Engineer: The target is inosose dehydratase: MDFSLQLYSARNAQPLTEVLSGLAKMGYTQVEGFGGVYEDPDALRQMLDANGLSMPSGHFGIDELEADTARYIELAKYLGITRIFAPFLAPSERPQTEADWISFAHRLAQVGTKVQAAGLSFGWHNHDFEFQCEYNGRTPMEIILTEAPEIDWEADIAWIIRGGHDPISWIERYGSRITAVHVKDIAATGECADEDGWADVGFGTVQWGQILSVLQEKSRACVYVMEHDNPSDFARFAQRSLNSLKMLEGV

The starting nanobody is: DVQLVESGGGLVQPGGSLRLSCAASGFTISSYDMGWFRQAPGKEREFIGAIDNYYFSTFYAVSVKGRFTISRDNSKNTLYLQMNSLRPEDTAVYYCAAGNGWDINSGESYSYWGQGTLVTVSS

Predicted starting complex, target first:
């Protein structure tokens, strides 16, 4: 397993150079980008190189990708990103009918065609909302996966759980579509309220040992990306999560 | 031209509430991280909270978490700060800011600033 960390988790930690050097010192070899780190690509490239870190995956907004796909492909190549994921729709932009979800899936497919023609991969990163309703027996996540069959899935396991679904069932059905995984943990009810109910990986309720076993058997996941949406202590989160995943990976 | 204009400051008693507004013009607030900062007399400017551009998550300084709430109304291009359970140490000039820098908690991540609105919490 290749262990990565989504830099969104570090956005409140200071400064980015110290974040990256700390991650390398902990034993991370990879990070995942998001829009907040792309402002100065030359500086980012230099910091990654100085710390022996790669950025094989990155989050890019779907509207930005549609508006100027070539720009973001070039940015991705410059940073060493080989996997582009669109991660989110604001609540006001979310489709409310089956037809509009199918149309959204076709938007993703069109971006995917352009990205793939440039030699990169493209996929969708889920949150909870793709699981919270059905249209003629299909969730929005099913519509995306079936109506855009050539795109990849960065499966966010904790968000599947918060969406009210069983992640193991989804991995068993759609594992061939999963090329990257977000590894997040959920605190027990009423715990970690100051961190929005998220926990460091291995310190919450998510059965990561079982989930990793199913992912290894059923998916094409190449990158395992640690994330916590609001850690009060980023270094604690990053170190504990890496240690937990290494222990669970062991024979 | 880009402009941020804060309003809603004033004198309030301890335990009271105020709602600050920040009206933006010359840009769309949904394209930026939007933040609130404050500066008490003789002190450094301090981060209060923000709403990010990427996942619209809200973040708060420990000193205000649970008492202050950030929201936005994109149709009015306006950011809000609801301040409840005010204390004398909340007395400051409050600034609205917009930016897309790395560290959402740092003032250096924000390119545009309002002129501020004064909040005084005193009996």

Analyst: All structures and binding outcomes here are computed predictions, with no measurements behind them.

Engineer: Numbering each chain sequentially, tell me whether W to V at position 102 leaves the nanobody binding better or worse.

Analyst: Far worse, by prediction. W102, in CDR3, sits in a largely hydrophobic pocket formed by the target's L7, A10, R11, L16, F34 and V37. Valine is probably too small to fill it, and the variant has no reliable bound structure.

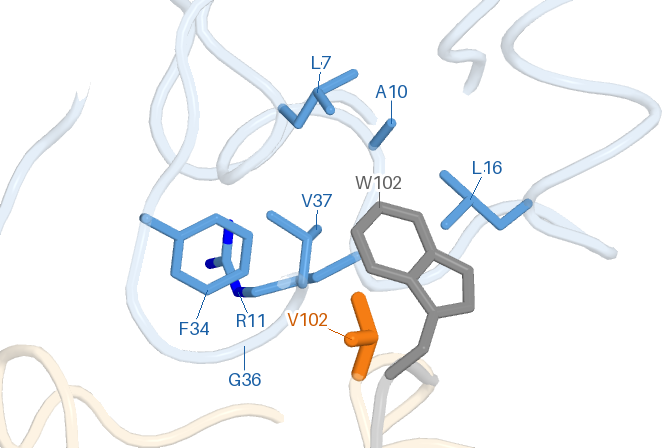
W to V at position 102, overlaid on the earlier pose, with the old side chain gray, the new one orange and target residues including L7, L16 and F34 blue. In every panel, a dashed line is a polar contact in that particular model; some don't hold up in repeat predictions, and the text doesn't count them.

Engineer: Does a variant with Y to S at position 54 and W to A at position 102 lose affinity?

Analyst: Yes, predicted affinity falls sharply, and no clear binding mode emerges. Y54, in CDR2, lies against the target's F34, G35 and G36 and hydrogen-bonds to the G36 backbone. Both substitutions remove a contacting ring, so either could contribute.

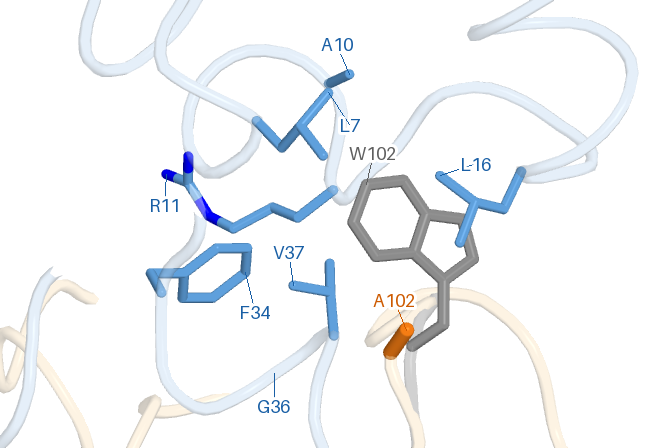
W to A at position 102, overlaid on the earlier pose near target L7, L16 and F34.

Engineer: Is binding worse or better with F to Y at position 56 and W to S at position 102?

Analyst: Much worse in the prediction, which cannot place the binder confidently. F56, in CDR2, touches only target A90, and tyrosine keeps its ring. A small polar serine in the hydrophobic pocket is the likelier cause, though this step doesn't separate them.

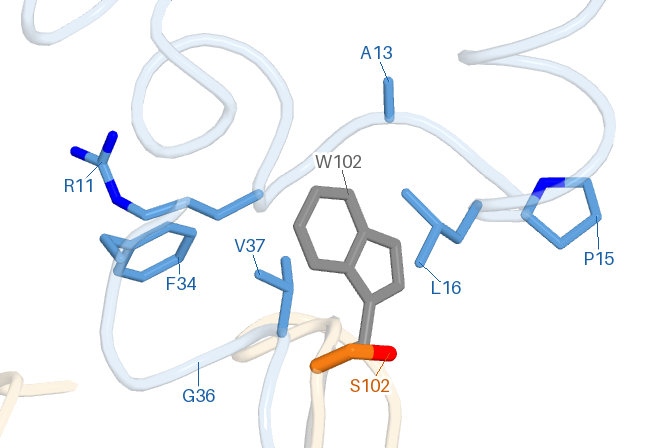
W to S at position 102, overlaid on the earlier pose near target L16, F34 and V37.

Engineer: Tell me whether D to T at position 52 with Y to R at position 55 binds better or worse than the current lead.

Analyst: Far worse, as modelled, with no dependable pose. Binder D52 hydrogen-bonds to target Y8, while Y55 nestles among the target's Y8, P87, F88 and H127 and hydrogen-bonds to H59. Threonine removes a carboxylate, and arginine may be a poor match for those surrounding rings.

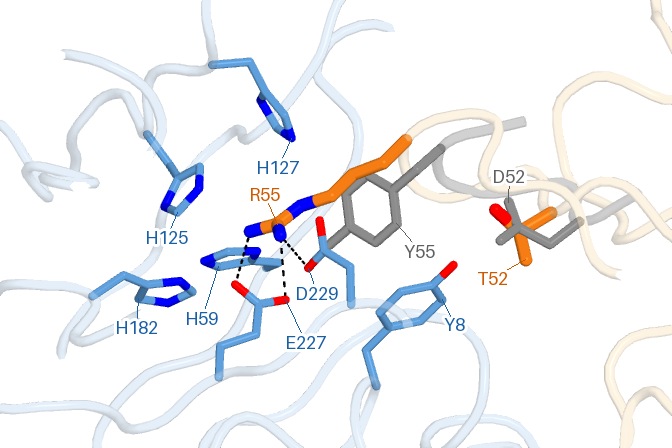
D to T at position 52 and Y to R at position 55, near target Y8, H59 and H127.

Engineer: Do Y to E at position 55 and G to S at position 101 cost affinity?

Analyst: Yes, a large loss is predicted, and the binder's placement becomes uncertain. Glutamate puts a charge where Y55 offers a broad ring. Binder G101 has no steady target contact, but serine could restrict CDR3's shape. The starting design remains the current lead.

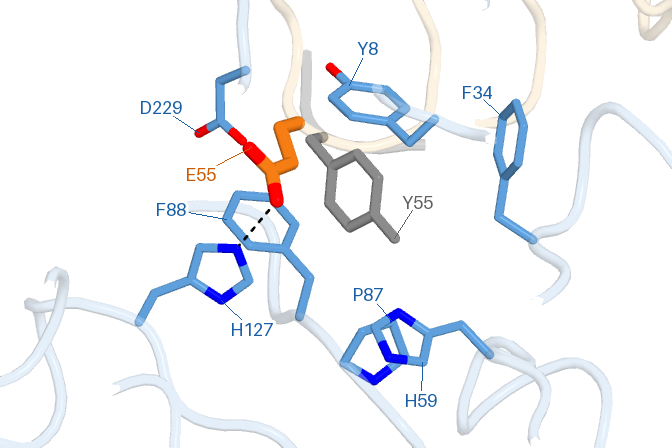
Y to E at position 55, near target Y8, H59, F88 and H127.

Engineer: Is binding worse or better with W to F at position 102?

Analyst: Better, by prediction, and this becomes the current lead. Phenylalanine touches the same six target residues, while binder F59, I104 and N105 gain contacts with target N12. The smaller ring may still fill the pocket while letting its neighbours settle closer.

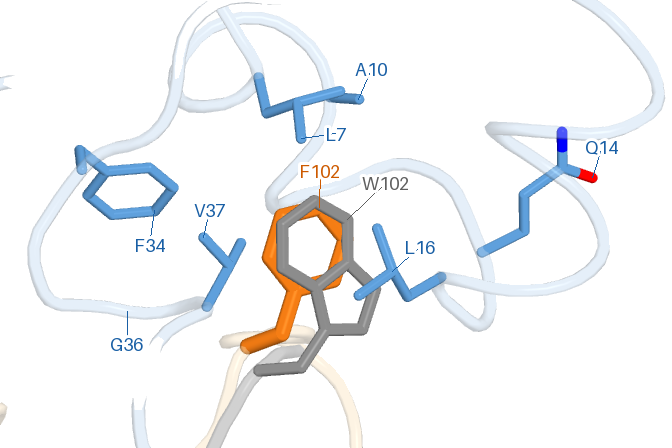
W to F at position 102, among target L7, A10, L16, F34 and V37.

Engineer: Tell me whether I to W at position 104 and N to S at position 105 improve or weaken binding.

Analyst: They weaken predicted binding. W104 keeps isoleucine's contacts with target R11 and N12, but S105 loses the hydrogen bond to N12's backbone. Salt bridges from binder D33 and D52 to R11 also disappear. Either substitution could be responsible.

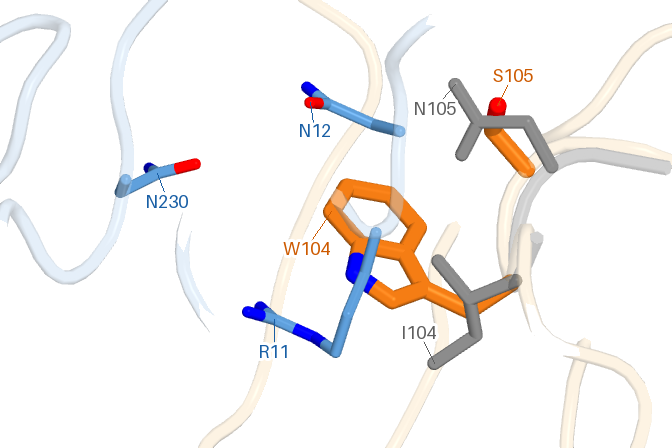
I to W at position 104 and N to S at position 105, near target R11, N12 and N230.

Engineer: Does the variant with F to D at position 56 and D to Y at position 103 lose affinity?

Analyst: No, it gains greatly in predicted affinity, and both substitutions carry forward. Binder D103 touches only target Q14, whereas tyrosine spreads across N12, A13, Q14 and P15. Neighbouring F102 also reaches target P15 and V19. D56 only grazes target A90 and P91, where F56 rested. The broader CDR3 contact plausibly explains the gain, although the two changes arrive together.

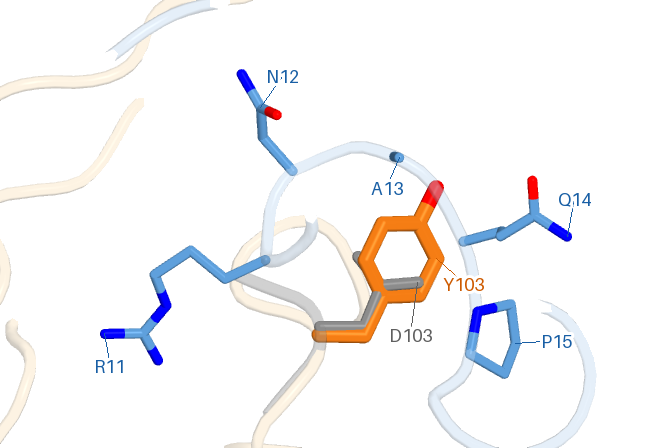
D to Y at position 103, beside target N12, A13, Q14 and P15.

Engineer: Is binding worse or better with N to T at position 105?

Analyst: Neither; predicted binding is about equal. Both small polar side chains rest against target N12, and the current lead keeps N105.

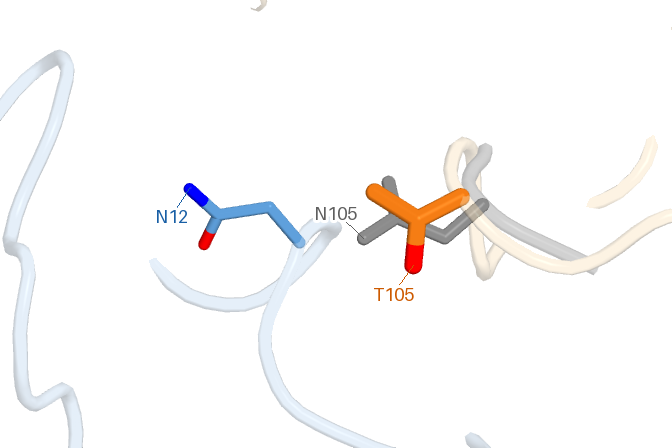
N to T at position 105, beside target N12.

Engineer: Tell me whether D to Y at position 52 leaves binding better or worse.

Analyst: Far worse, as computed, with no convincing bound arrangement. Aspartate fits against target Y8 and hydrogen-bonds to it. Tyrosine may crowd that spot, and it removes a negative charge near target R11.

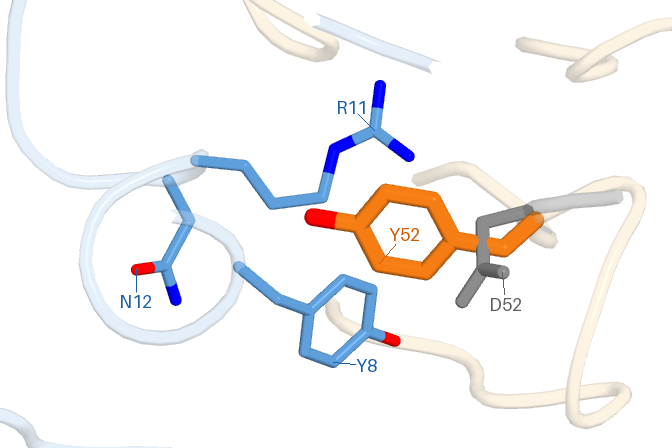
D to Y at position 52, overlaid on the earlier pose near target Y8, R11 and N12.

Engineer: Is affinity lost with Y to A at position 54 and Y to L at position 55?

Analyst: Yes, expected affinity drops steeply, and the pose is unresolved. In the current lead, Y54 covers target R11 and the loop from F34 to G36, while Y55 meets target Y8, F88 and H127. The replacements offer neither rings nor hydroxyls, which probably costs both packing and hydrogen bonds.

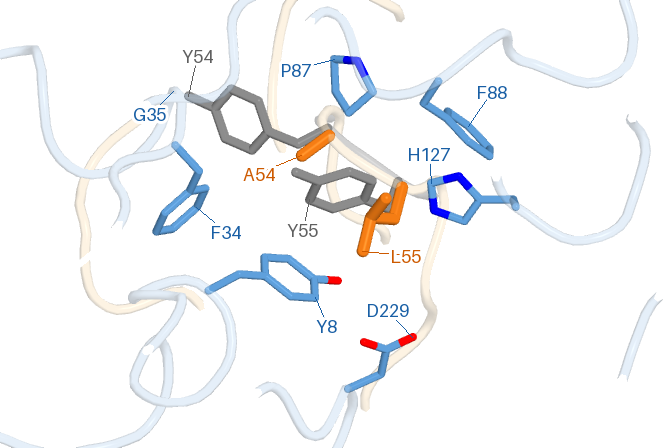
Y to A at position 54 and Y to L at position 55, near target Y8, F34 and F88.

Engineer: Is binding worse or better with Y to W at position 103?

Analyst: Much worse, by prediction. Tryptophan still touches target A13, Q14 and P15 but gives up N12, and binder D33, Y54 and G101 lose interactions with target R11. The larger ring may shift the binder, so being aromatic seems insufficient here.

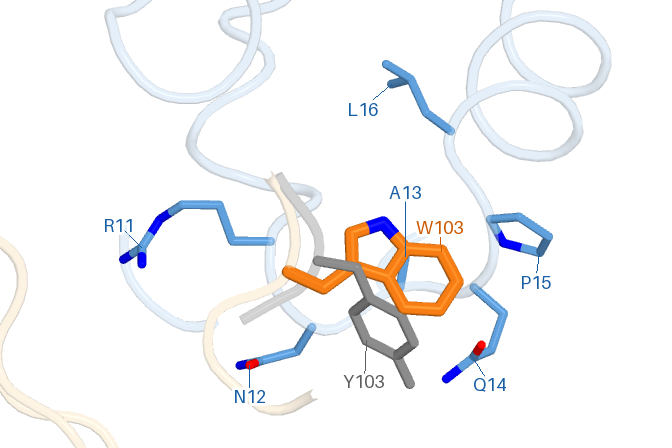
Y to W at position 103, beside target residues R11 through L16.

Engineer: Tell me whether Y to W at position 54 with I to E at position 104 binds better or worse.

Analyst: Far worse, as modelled. E104 forms a salt bridge with target R11, but isoleucine's backbone hydrogen bond to R11 is gone, as is binder D33's bridge to it. W54 stays against the target loop without tyrosine's hydrogen bonds to G35 and G36. The new contacts apparently fail to repay those losses.

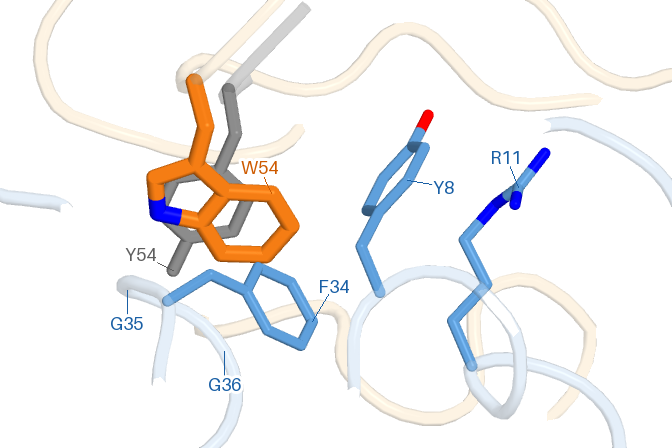
Y to W at position 54, near target Y8, F34, G35 and G36.

Engineer: Does a variant with F to Q at position 59 and N to H at position 105 lose affinity?

Analyst: No, predicted affinity rises, making this the current lead. F59, in CDR2, leans on target R11 and N12, whereas glutamine's amide hydrogen-bonds to N12 and N230. Target R11 trades its salt bridge with binder D33 for one with D52 and gains a hydrogen bond from S57. H105 hardly reaches N12, which N105 contacted, so Q59 looks the likelier contributor, though it isn't isolated.

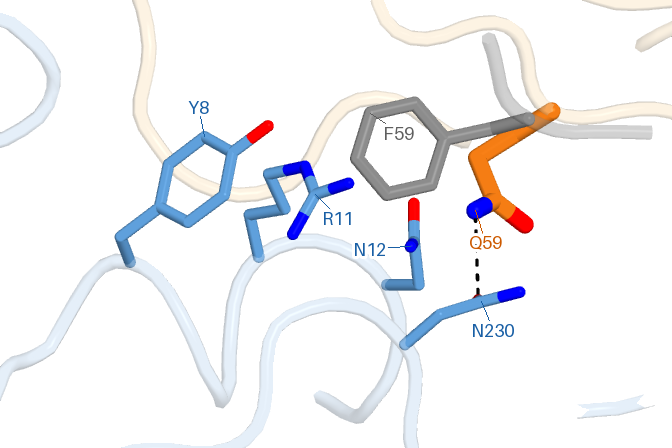
F to Q at position 59, near target R11, N12 and N230.

Engineer: Is binding worse or better with F to L at position 102 and I to D at position 104?

Analyst: Far worse in the prediction, which yields no trustworthy complex. Leucine is hydrophobic but may underfill the pocket that F102 occupies, and aspartate puts a charge where I104 rests on target N12. Their effects can't be separated.

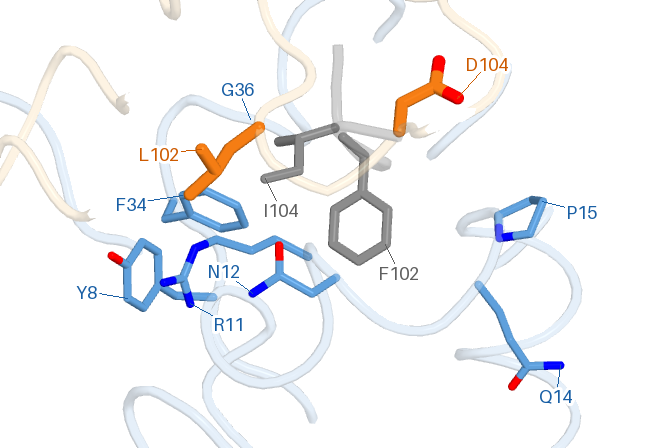
F to L at position 102 and I to D at position 104, overlaid on the earlier pose near target R11, N12 and F34.

Engineer: Does Y to D at position 103 lose affinity?

Analyst: Yes, the computed loss is large. Aspartate only brushes the target stretch that tyrosine covers, and binder F102 loses target P15 and V19. Because D56 stays in place, this reversal supports Y103 as the source of their earlier joint gain.

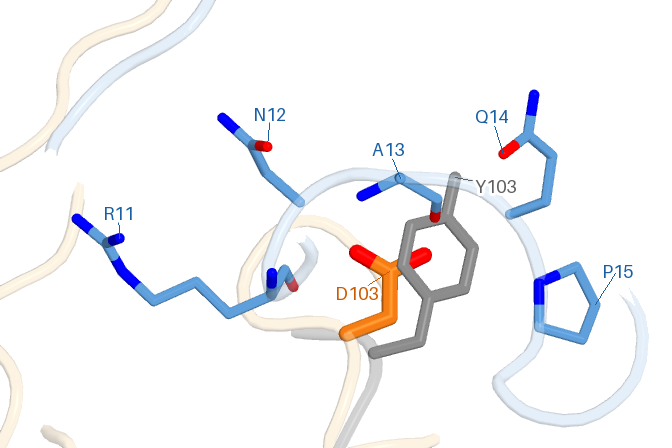
Y to D at position 103, beside target residues R11 through P15.

Engineer: Which design ranks highest overall?

Analyst: The one carrying D56, Q59, F102, Y103 and H105. It has a confidently modelled interface and is predicted to bind far better than the start: DVQLVESGGGLVQPGGSLRLSCAASGFTISSYDMGWFRQAPGKEREFIGAIDNYYDSTQYAVSVKGRFTISRDNSKNTLYLQMNSLRPEDTAVYYCAAGNGFYIHSGESYSYWGQGTLVTVSS

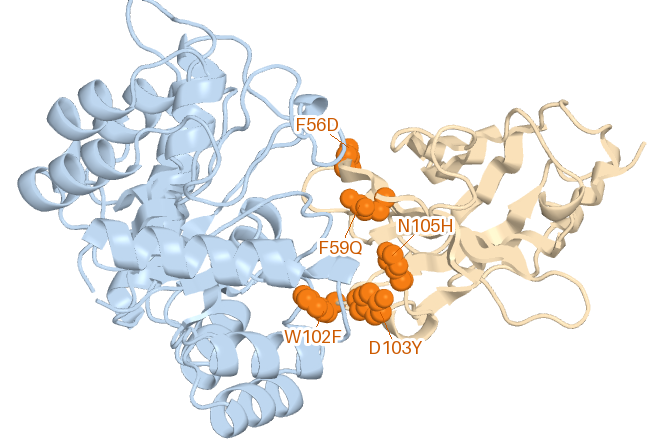
The final complex, with the target pale blue, the binder pale orange and side chains that differ from the start as orange spheres.

Engineer: What does this target want from a binder?

Analyst: In CDR3, the predictions favor an aromatic ring at 102, phenylalanine over tryptophan, for the pocket around target L7, L16 and F34. They favor tyrosine at 103, lying along target N12 to P15, and keeping I104 with its backbone hydrogen bond to R11.

In CDR2, they favor D52 beside target Y8 and R11, tyrosines at 54 and 55 against the target's loops and rings, and probably glutamine at 59 to bridge N12 and N230. Positions 56 and 105 end up making little contact.

They argue against small residues at 102, tryptophan or aspartate at 103, and tyrosine at 52. Replacing Y54, Y55 or I104 also looks risky, though that evidence comes only from paired substitutions.